# Tuning a helical minibinder against a DUF3630 protein

The target is a DUF3630 family protein from Flavobacteriales, possibly a single domain of it: MEINEQELTFNIPHDMHEEDWRDLIETFKILPNWKGIEPDGSNYWFGKEDDNIYIKAHITYSGLVIEGNMPDPIWARWILEFIEKATESLGFEVESIYHK

The starting binder has 81 residues: QEEEEEETRRFIRWLVDAVEAFHELAIAHSRRGHDDEGLRALAAHFAVELAAKGDDRHRRYVRVLRQLMEQAVVRLIRRRQ

Predicted structure:
Amino acid sequence: MEINEQELTFNIPHDMHEEDWRDLIETFKILPNWKGIEPDGSNYWFGKEDDNIYIKAHITYSGLVIEGNMPDPIWARWILEFIEKATESLGFEVESIYHK
Amino acid sequence: QEEEEEETRRFIRWLVDAVEAFHELAIAHSRRGHDDEGLRALAAHFAVELAAKGDDRHRRYVRVLRQLMEQAVVRLIRRRQ
């Protein structure tokens, strides 16, 4: 199974209220293969940035960026679960944003 | 409410199966040397099928999968060089 570079941005604002941020972090912890939070605030799944397979989430002014090195089917499955769980946790529809 | 959540979970499981099938077919198309238009047509057909199965409540899931399929097709086209 081929491992590919992956990247999506979501409509999660960088200036959410602190309790929403906490809810999102709790959601991160229940997604498959959570590996923790690095000092820069990035969350990881499956591995860390130097590993062959990993998922990383970090916030930007444009939204939450989720990137990684993952096989396409595993990435798709994880992303659908993230969208579902984050929507439930935050109380608004979490969806991907296209970059120009 | 519980009924709606279960419908969504069933739809998501179906989506996962569909995306796995798409990736297998896209790789097979690429290995057979089918042209770029064929790979794009495959993704377009899957996007239509996914949209037809979903309703308004599921549009964001279909949208992200369409985006992922497009990314996969572009990657396969570039790698055939």
């Amino acid at each position: 199974m081929e491992i590919n570079e992956q990247e999506l941005t979501f409509n999660i604002p960088h200036d959410m209220h602190e309790e929403d941020w906490r809810d999102l972090i709790e959601t991160f912890k229940i997604l498959p293969n959570w590996k923790g939070i690095e000092p820069d605030g990035s969350n990881y799944w499956f591995g860390k940035e130097d590993d062959n397979i990993y998922i990383k989430a970090h916030i930007t002014y444009s939204g939450l960026v989720i990137e990684g090195n993952m096989p396409d089917p595993i990435w798709a499955r994880w992303i659908l679960e993230f969208i579902e769980k984050a929507t439930e946790s935050l109380g608004f529809e979490v969806e991907s944003i296209y970059h120009k | 409410q519980e009924e709606e959540e279960e419908e969504t979970r069933r739809f998501i499981r179906w989506l996962v199966d569909a995306v796995e099938a798409f990736h297998e077919l896209a790789i097979a198309h690429s290995r057979r040397g089918h042209d770029d238009e064929g790979l794009r047509a495959l993704a377009a057909h899957f996007a239509v099928e996914l949209a037809a199965k979903g309703d308004d409540r599921h549009r964001r899931y279909v949208r992200v999968l369409r985006q992922l399929m497009e990314q996969a097709v572009v990657r396969l086209i570039r790698r055939r060089q």

The site centres on the target's helix from Asp72 to Glu88, where hydrophobic Trp75, Ile79, Leu80 and Ile83 sit among charged residues. Beside it lie a strand (Asn4 to Leu8) and loop residues including Glu2, Glu93 and Glu95. The binder covers this surface with helices 1 and 3.

All structures and binding outcomes here are computed predictions, not measurements. Each mutation is made in the binder, on the running best, which is initially the starting design.

## Trial 1: Arg60Trp

Arg60, in helix 3, packs against the target's Ile83, Thr87, Glu93 and Glu95. Modelling suggests that with Arg60Trp the binder loses affinity. Tryptophan hydrogen-bonds to the target's Val94 backbone but leaves Thr87, and binder Val64 loses target Ile79. The bulky ring may disturb nearby packing.

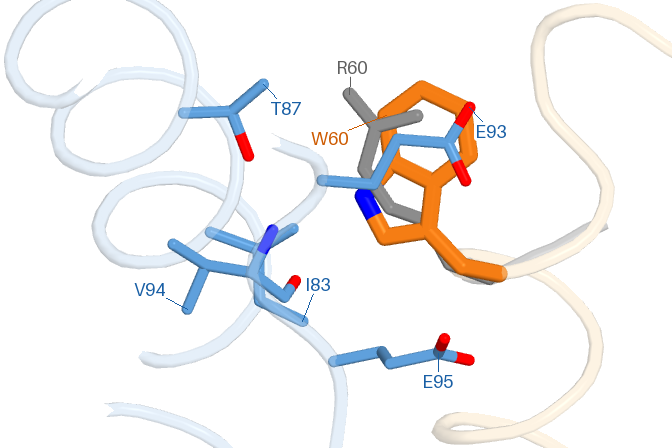
Arg60Trp with the target's Ile83, Thr87 and Glu93 to Glu95 (old side chain gray, new one orange, target residues blue). Dashes in these pictures mark polar contacts in a single prediction; the text counts only contacts that most of the models share.

## Trial 2: Arg75Lys

Arg75, in helix 3, rests on the target's Asn4 and forms a salt bridge with its Asp72. For the Arg75Lys variant, predicted binding strength shrinks. Lysine keeps Asn4 and hydrogen-bonds to the target's Gln6 and Glu5 backbone, but misses Asp72. Keeping the positive charge is apparently not enough.

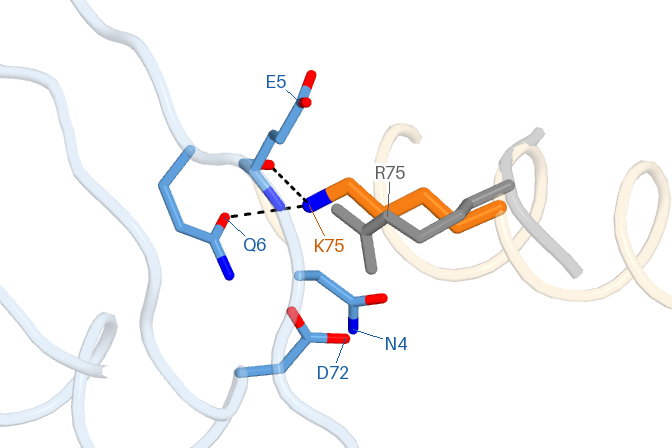
Arg75Lys with the target's Asn4, Glu5, Gln6 and Asp72.

## Trial 3: Arg60Pro

Proline now replaces the arginine lying across the target's Ile83, Thr87, Glu93 and Glu95. Against the running best, predicted binding is about equivalent. Pro60 touches only the two glutamates, and binder Arg63 loses its salt bridge to Glu95. Since losing arginine is tolerated here, tryptophan's problem was more likely its bulk.

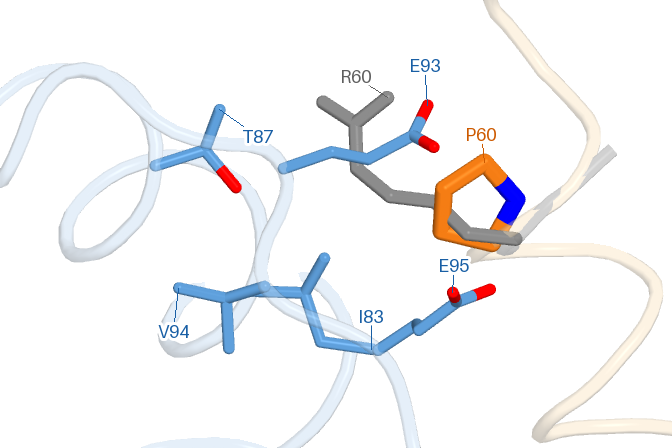
Arg60Pro with the target's Ile83, Thr87 and Glu93 to Glu95.

## Trial 4: Glu20Val

Glu20, in helix 1, forms a salt bridge with the target's Arg77. Computationally, the Glu20Val binder binds comparably to the running best. Valine packs against target Pro73 instead, so a small hydrophobic contact may offset the lost ion pair.

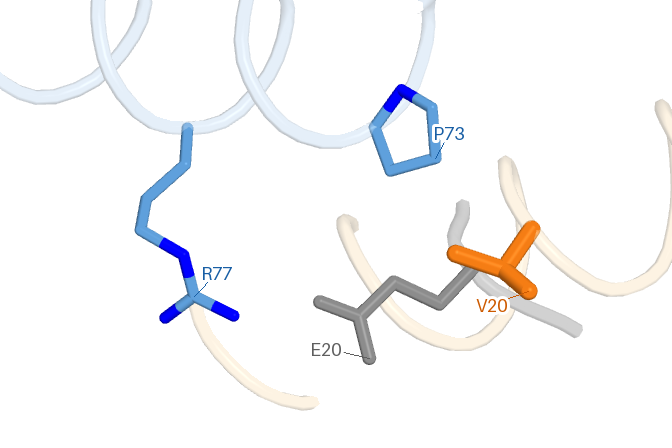
Glu20Val with the target's Pro73 and Arg77.

## Trial 5: Arg79Tyr

Arg79, near the end of helix 3, pairs with the target's Glu2 and hydrogen-bonds to its Asn4. When Arg79Tyr is introduced, predicted binding declines. Tyrosine finds no stable partner, which may leave this end less well anchored, although binder Arg60 gains a hydrogen bond to target Thr87.

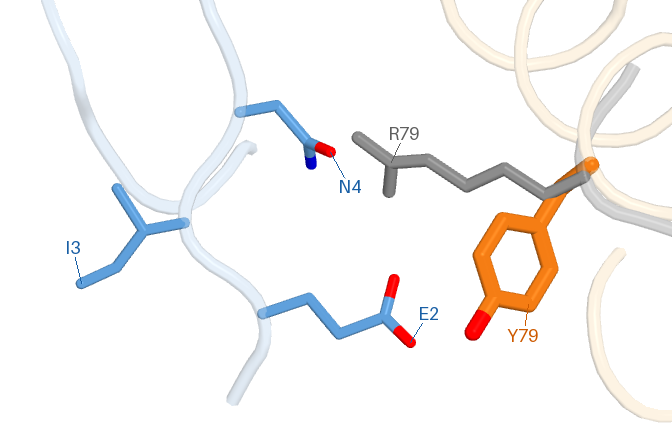
Arg79Tyr with the target's Glu2, Ile3 and Asn4.

## Trial 6: Arg9Asp

Arg9, in helix 1, only grazes the target's Glu84. Predicted binding is essentially unaffected by Arg9Asp. Aspartate puts a negative charge near Glu84, but perhaps solvent screens the repulsion at this edge. The bond from binder Arg60 to target Thr87 appears again.

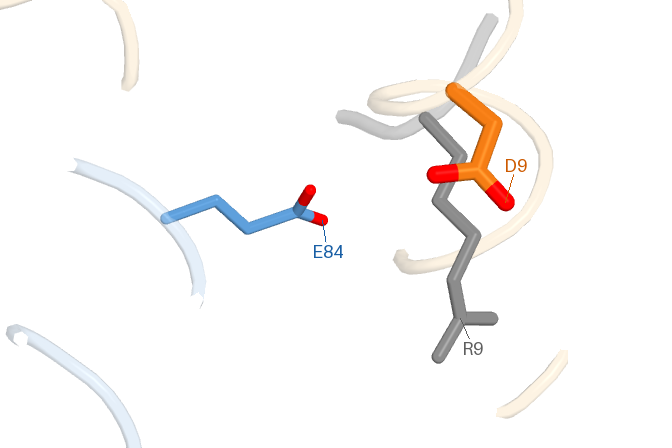
Arg9Asp with the target's Glu84.

## Trial 7: Arg75Gln

Glutamine replaces the arginine that spans the target's Asn4 and Asp72. Modelling suggests the binder retains its affinity. Gln75 packs against the target's Asn4 and Glu5 and hydrogen-bonds to the Glu5 backbone. Elsewhere, binder Val19 and Ile27 gain contacts while Arg60, Tyr61 and Leu68 lose some. Lysine and glutamine both drop the Asp72 salt bridge, so that loss alone cannot explain lysine's result.

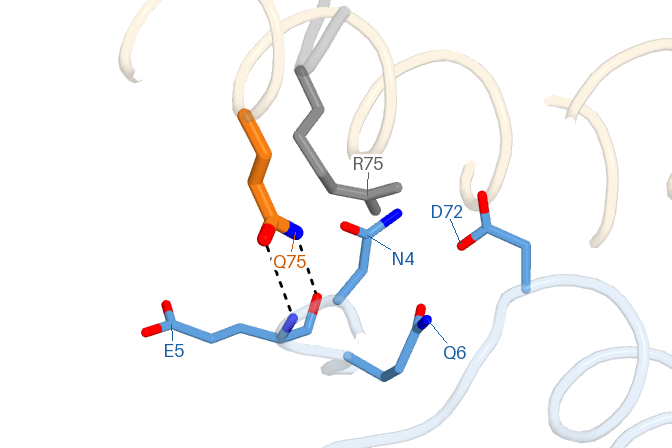
Arg75Gln with the target's Asn4, Glu5, Gln6 and Asp72.

## Trial 8: Tyr61Phe

Tyr61, in helix 3, lies against the target's Leu80, Ile83 and Glu84. For Tyr61Phe, computed binding strength persists. Phenylalanine keeps the same partners, suggesting that the ring does the work and the hydroxyl is dispensable.

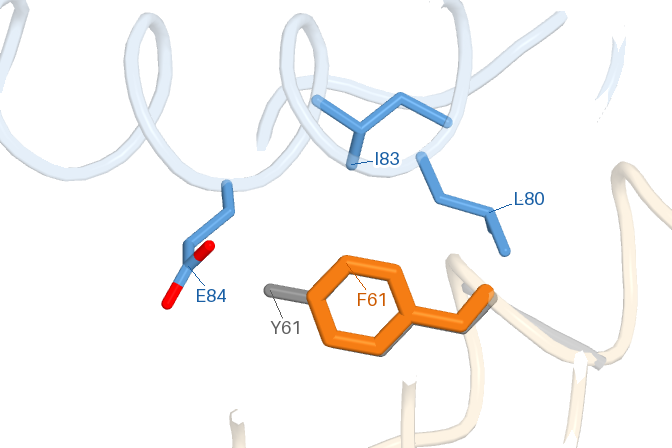
Tyr61Phe with the target's Leu80, Ile83 and Glu84.

## Trial 9: Glu5Arg

The binder's Glu5, early in helix 1, has no lasting target contact. Set against the running best, Glu5Arg is predicted to bind more strongly, and it is carried forward. Arginine just brushes the target's Glu84 and Glu88, while binder Arg60 gains hydrogen bonds to target Thr87 and the Val94 backbone. Swapping a negative charge for a positive one near this acidic patch plausibly helps even without close contact.

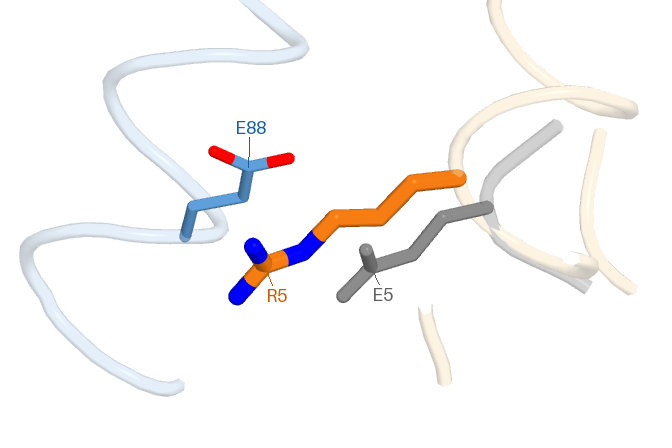
Glu5Arg with the target's Glu88.

## Trial 10: Val16Ala

Val16, in helix 1, packs against the target's Arg77. Computationally, the Val16Ala binder compares favorably and becomes the running best. Alanine keeps that contact, and binder Arg9 gains a salt bridge to target Glu84. A smaller side chain with higher helix propensity may let helix 1 seat better.

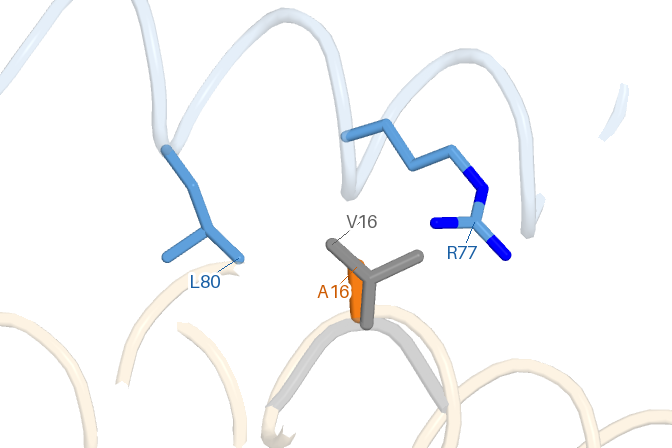
Val16Ala with the target's Arg77 and Leu80.

## Trial 11: Ala72Val

The binder's Ala72, in helix 3, is in marginal contact with the target's Asp72. When Ala72Val is introduced, predicted binding holds steady. Valine packs against the aspartate, and binder Arg5 pairs with target Glu88, with no net gain. A nonpolar group probably has little to offer a carboxylate.

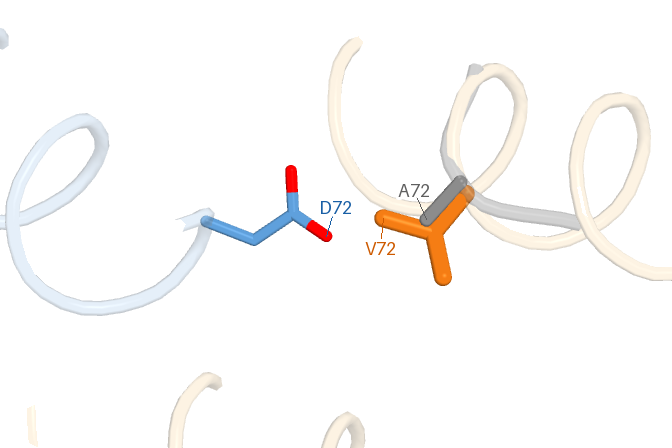
Ala72Val with the target's Asp72.

## Trial 12: Ala16Pro, Leu65Trp and Ala72Leu

Ala16 in helix 1 touches target Arg77, while in helix 3 Leu65 touches target Leu80 and Ala72 skims target Asp72. Predicted binding is greatly diminished by the combination. Pro16 contacts Arg77 and Leu80, Trp65 has no persistent target contact, and Leu72 still only skims Asp72. Binder Ile12 loses Leu80 and Arg9 loses Glu84, though some contacts form elsewhere. A mid-helix proline and an oversized tryptophan are both plausible causes, but neither is tested alone.

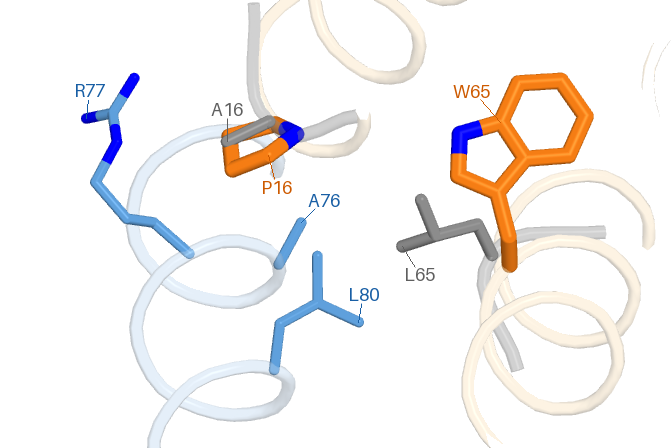
Ala16Pro and Leu65Trp with the target's Ala76, Arg77 and Leu80.

## Trial 13: Arg79His

Histidine replaces the arginine bound to the target's Glu2 and Asn4. Modelling suggests affinity is retained, although His79 only brushes Glu2. The salt bridge therefore looks optional, at least in this background, and the contacts don't fully explain why tyrosine fared worse.

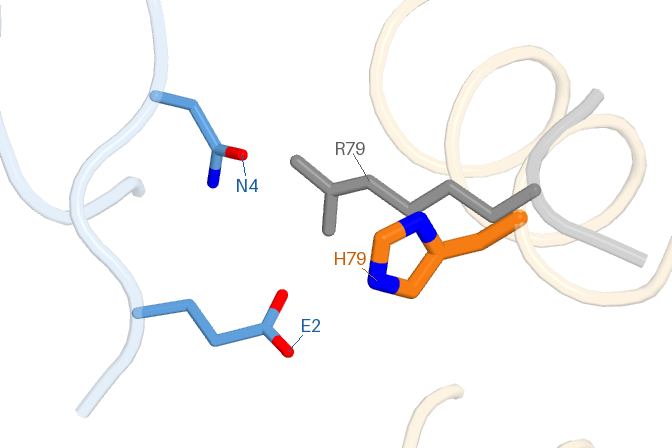
Arg79His with the target's Glu2 and Asn4.

## Trial 14: Val19Phe, Lys53Arg and Leu68Ile

Val19 in helix 1 grazes target Ala76, Lys53 in helix 2 makes no regular target contact, and Leu68 in helix 3 packs against the target's Leu8, Trp75 and Ala76. For this variant, predicted binding strength grows, and all three mutations are kept.

Phe19 spreads over the target's Asp72, Pro73 and Ala76, Ile68 adds target Ile79, and Arg53 stays out of the interface. Binder Arg5, His23 and Arg75 gain polar contacts, while Leu65 leaves target Leu80. Fuller packing around Ala76 is a reasonable explanation, but no single mutation can be credited.

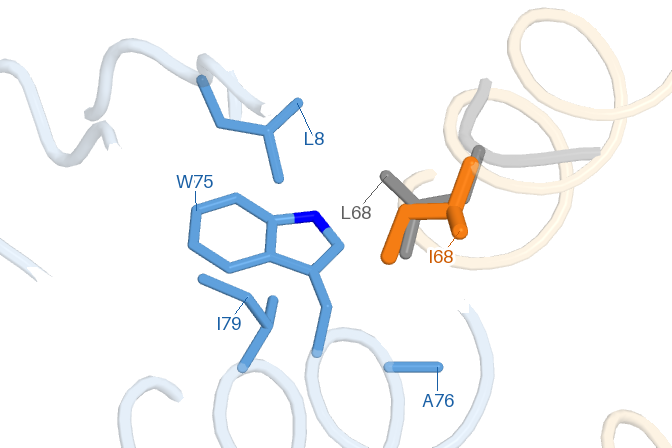
Leu68Ile with the target's Leu8, Trp75, Ala76 and Ile79.

## Trial 15: Arg57Asn

Arg57 sits in a binder loop with no sustained target contact. Arg57Asn is predicted to be about equivalent to the running best. Asparagine makes no such contact either, as expected for a position away from the interface.

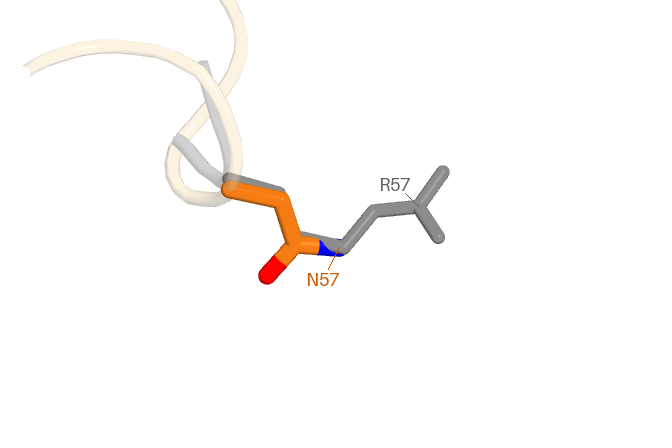
Arg57Asn, with no target residue close enough to draw.

## Trial 16: Glu70Phe

Glu70, in helix 3, lightly touches the target's Tyr98. Computationally, the Glu70Phe binder binds comparably to the running best. The new ring never settles against Tyr98, so this position is probably too peripheral for aromatic packing.

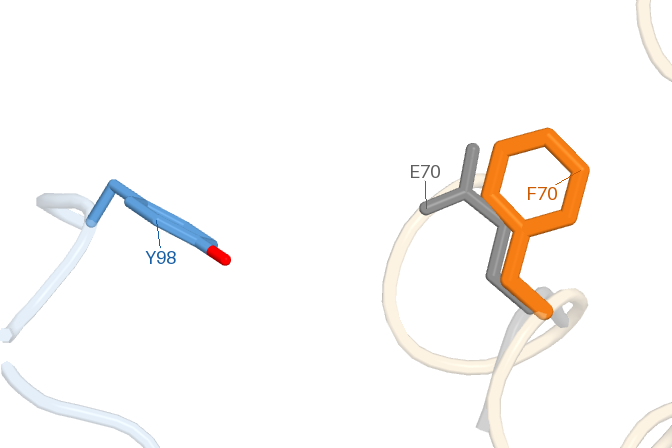
Glu70Phe with the target's Tyr98.

## Trial 17: Val64Trp

Val64, in helix 3, nestles among the target's Leu8, Ile79, Ile83 and Ser96. When Val64Trp is introduced, predicted binding declines. Tryptophan reaches the target's Trp75, Ala76 and Leu80 but gives up Ile83 and Ser96. Binder His23 also loses target Asp72, and Arg60 loses its packing on target Thr87. The ring seems too large for valine's pocket and may shift both helices.

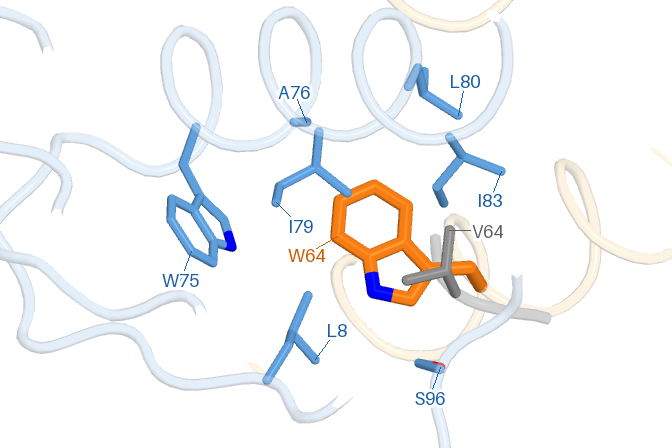
Val64Trp with the target's Leu8, Trp75, Ala76, Ile79, Leu80, Ile83 and Ser96.

## The best design and what the target wants

The overall best comes from trial 14 and carries Glu5Arg, Val16Ala, Val19Phe, Lys53Arg and Leu68Ile. It is predicted to bind far better than the start, with a confidently modelled interface.

Its sequence is: QEEEREETRRFIRWLADAFEAFHELAIAHSRRGHDDEGLRALAAHFAVELAARGDDRHRRYVRVLRQIMEQAVVRLIRRRQ

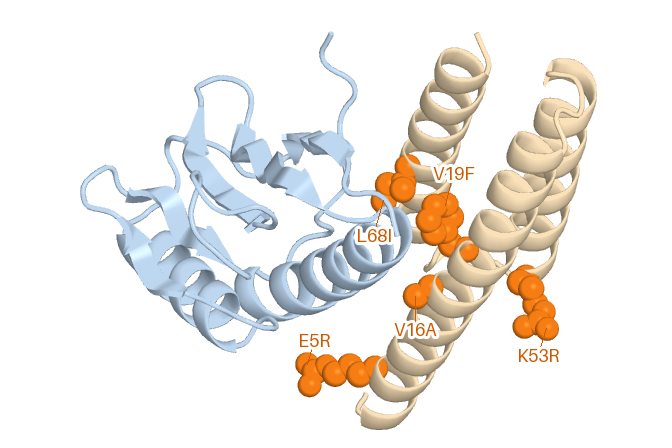
The final complex, with the target pale blue, the binder pale orange and side chains that differ from the start as orange spheres.

The predictions favor a closely fitted hydrophobic centre. Binder Ile12, Leu15 and an aromatic ring at 61 cover the target's Leu80, while compact Val64 and Ile68 fit against its Leu8 and Ile79. Position 16 favors alanine over valine. Phe19 covers target Pro73 and Ala76, though it, like Ile68, is supported only as part of a group.

Around that centre, the predictions favor positive charge at binder position 5, facing the target's Glu88. Binder Arg9, Arg60, Arg63, Arg75 and Arg79 also meet acidic target residues, Asp17 and Glu20 pair with target Arg77, and His23 and Gln67 add hydrogen bonds. Several of these rim residues can be replaced singly at no predicted cost.

The predictions disfavor tryptophan at 60 or 64, lysine at 75, tyrosine at 79, and the combination of Pro16, Trp65 and Leu72. Added bulk looks useful only where the target leaves room for it.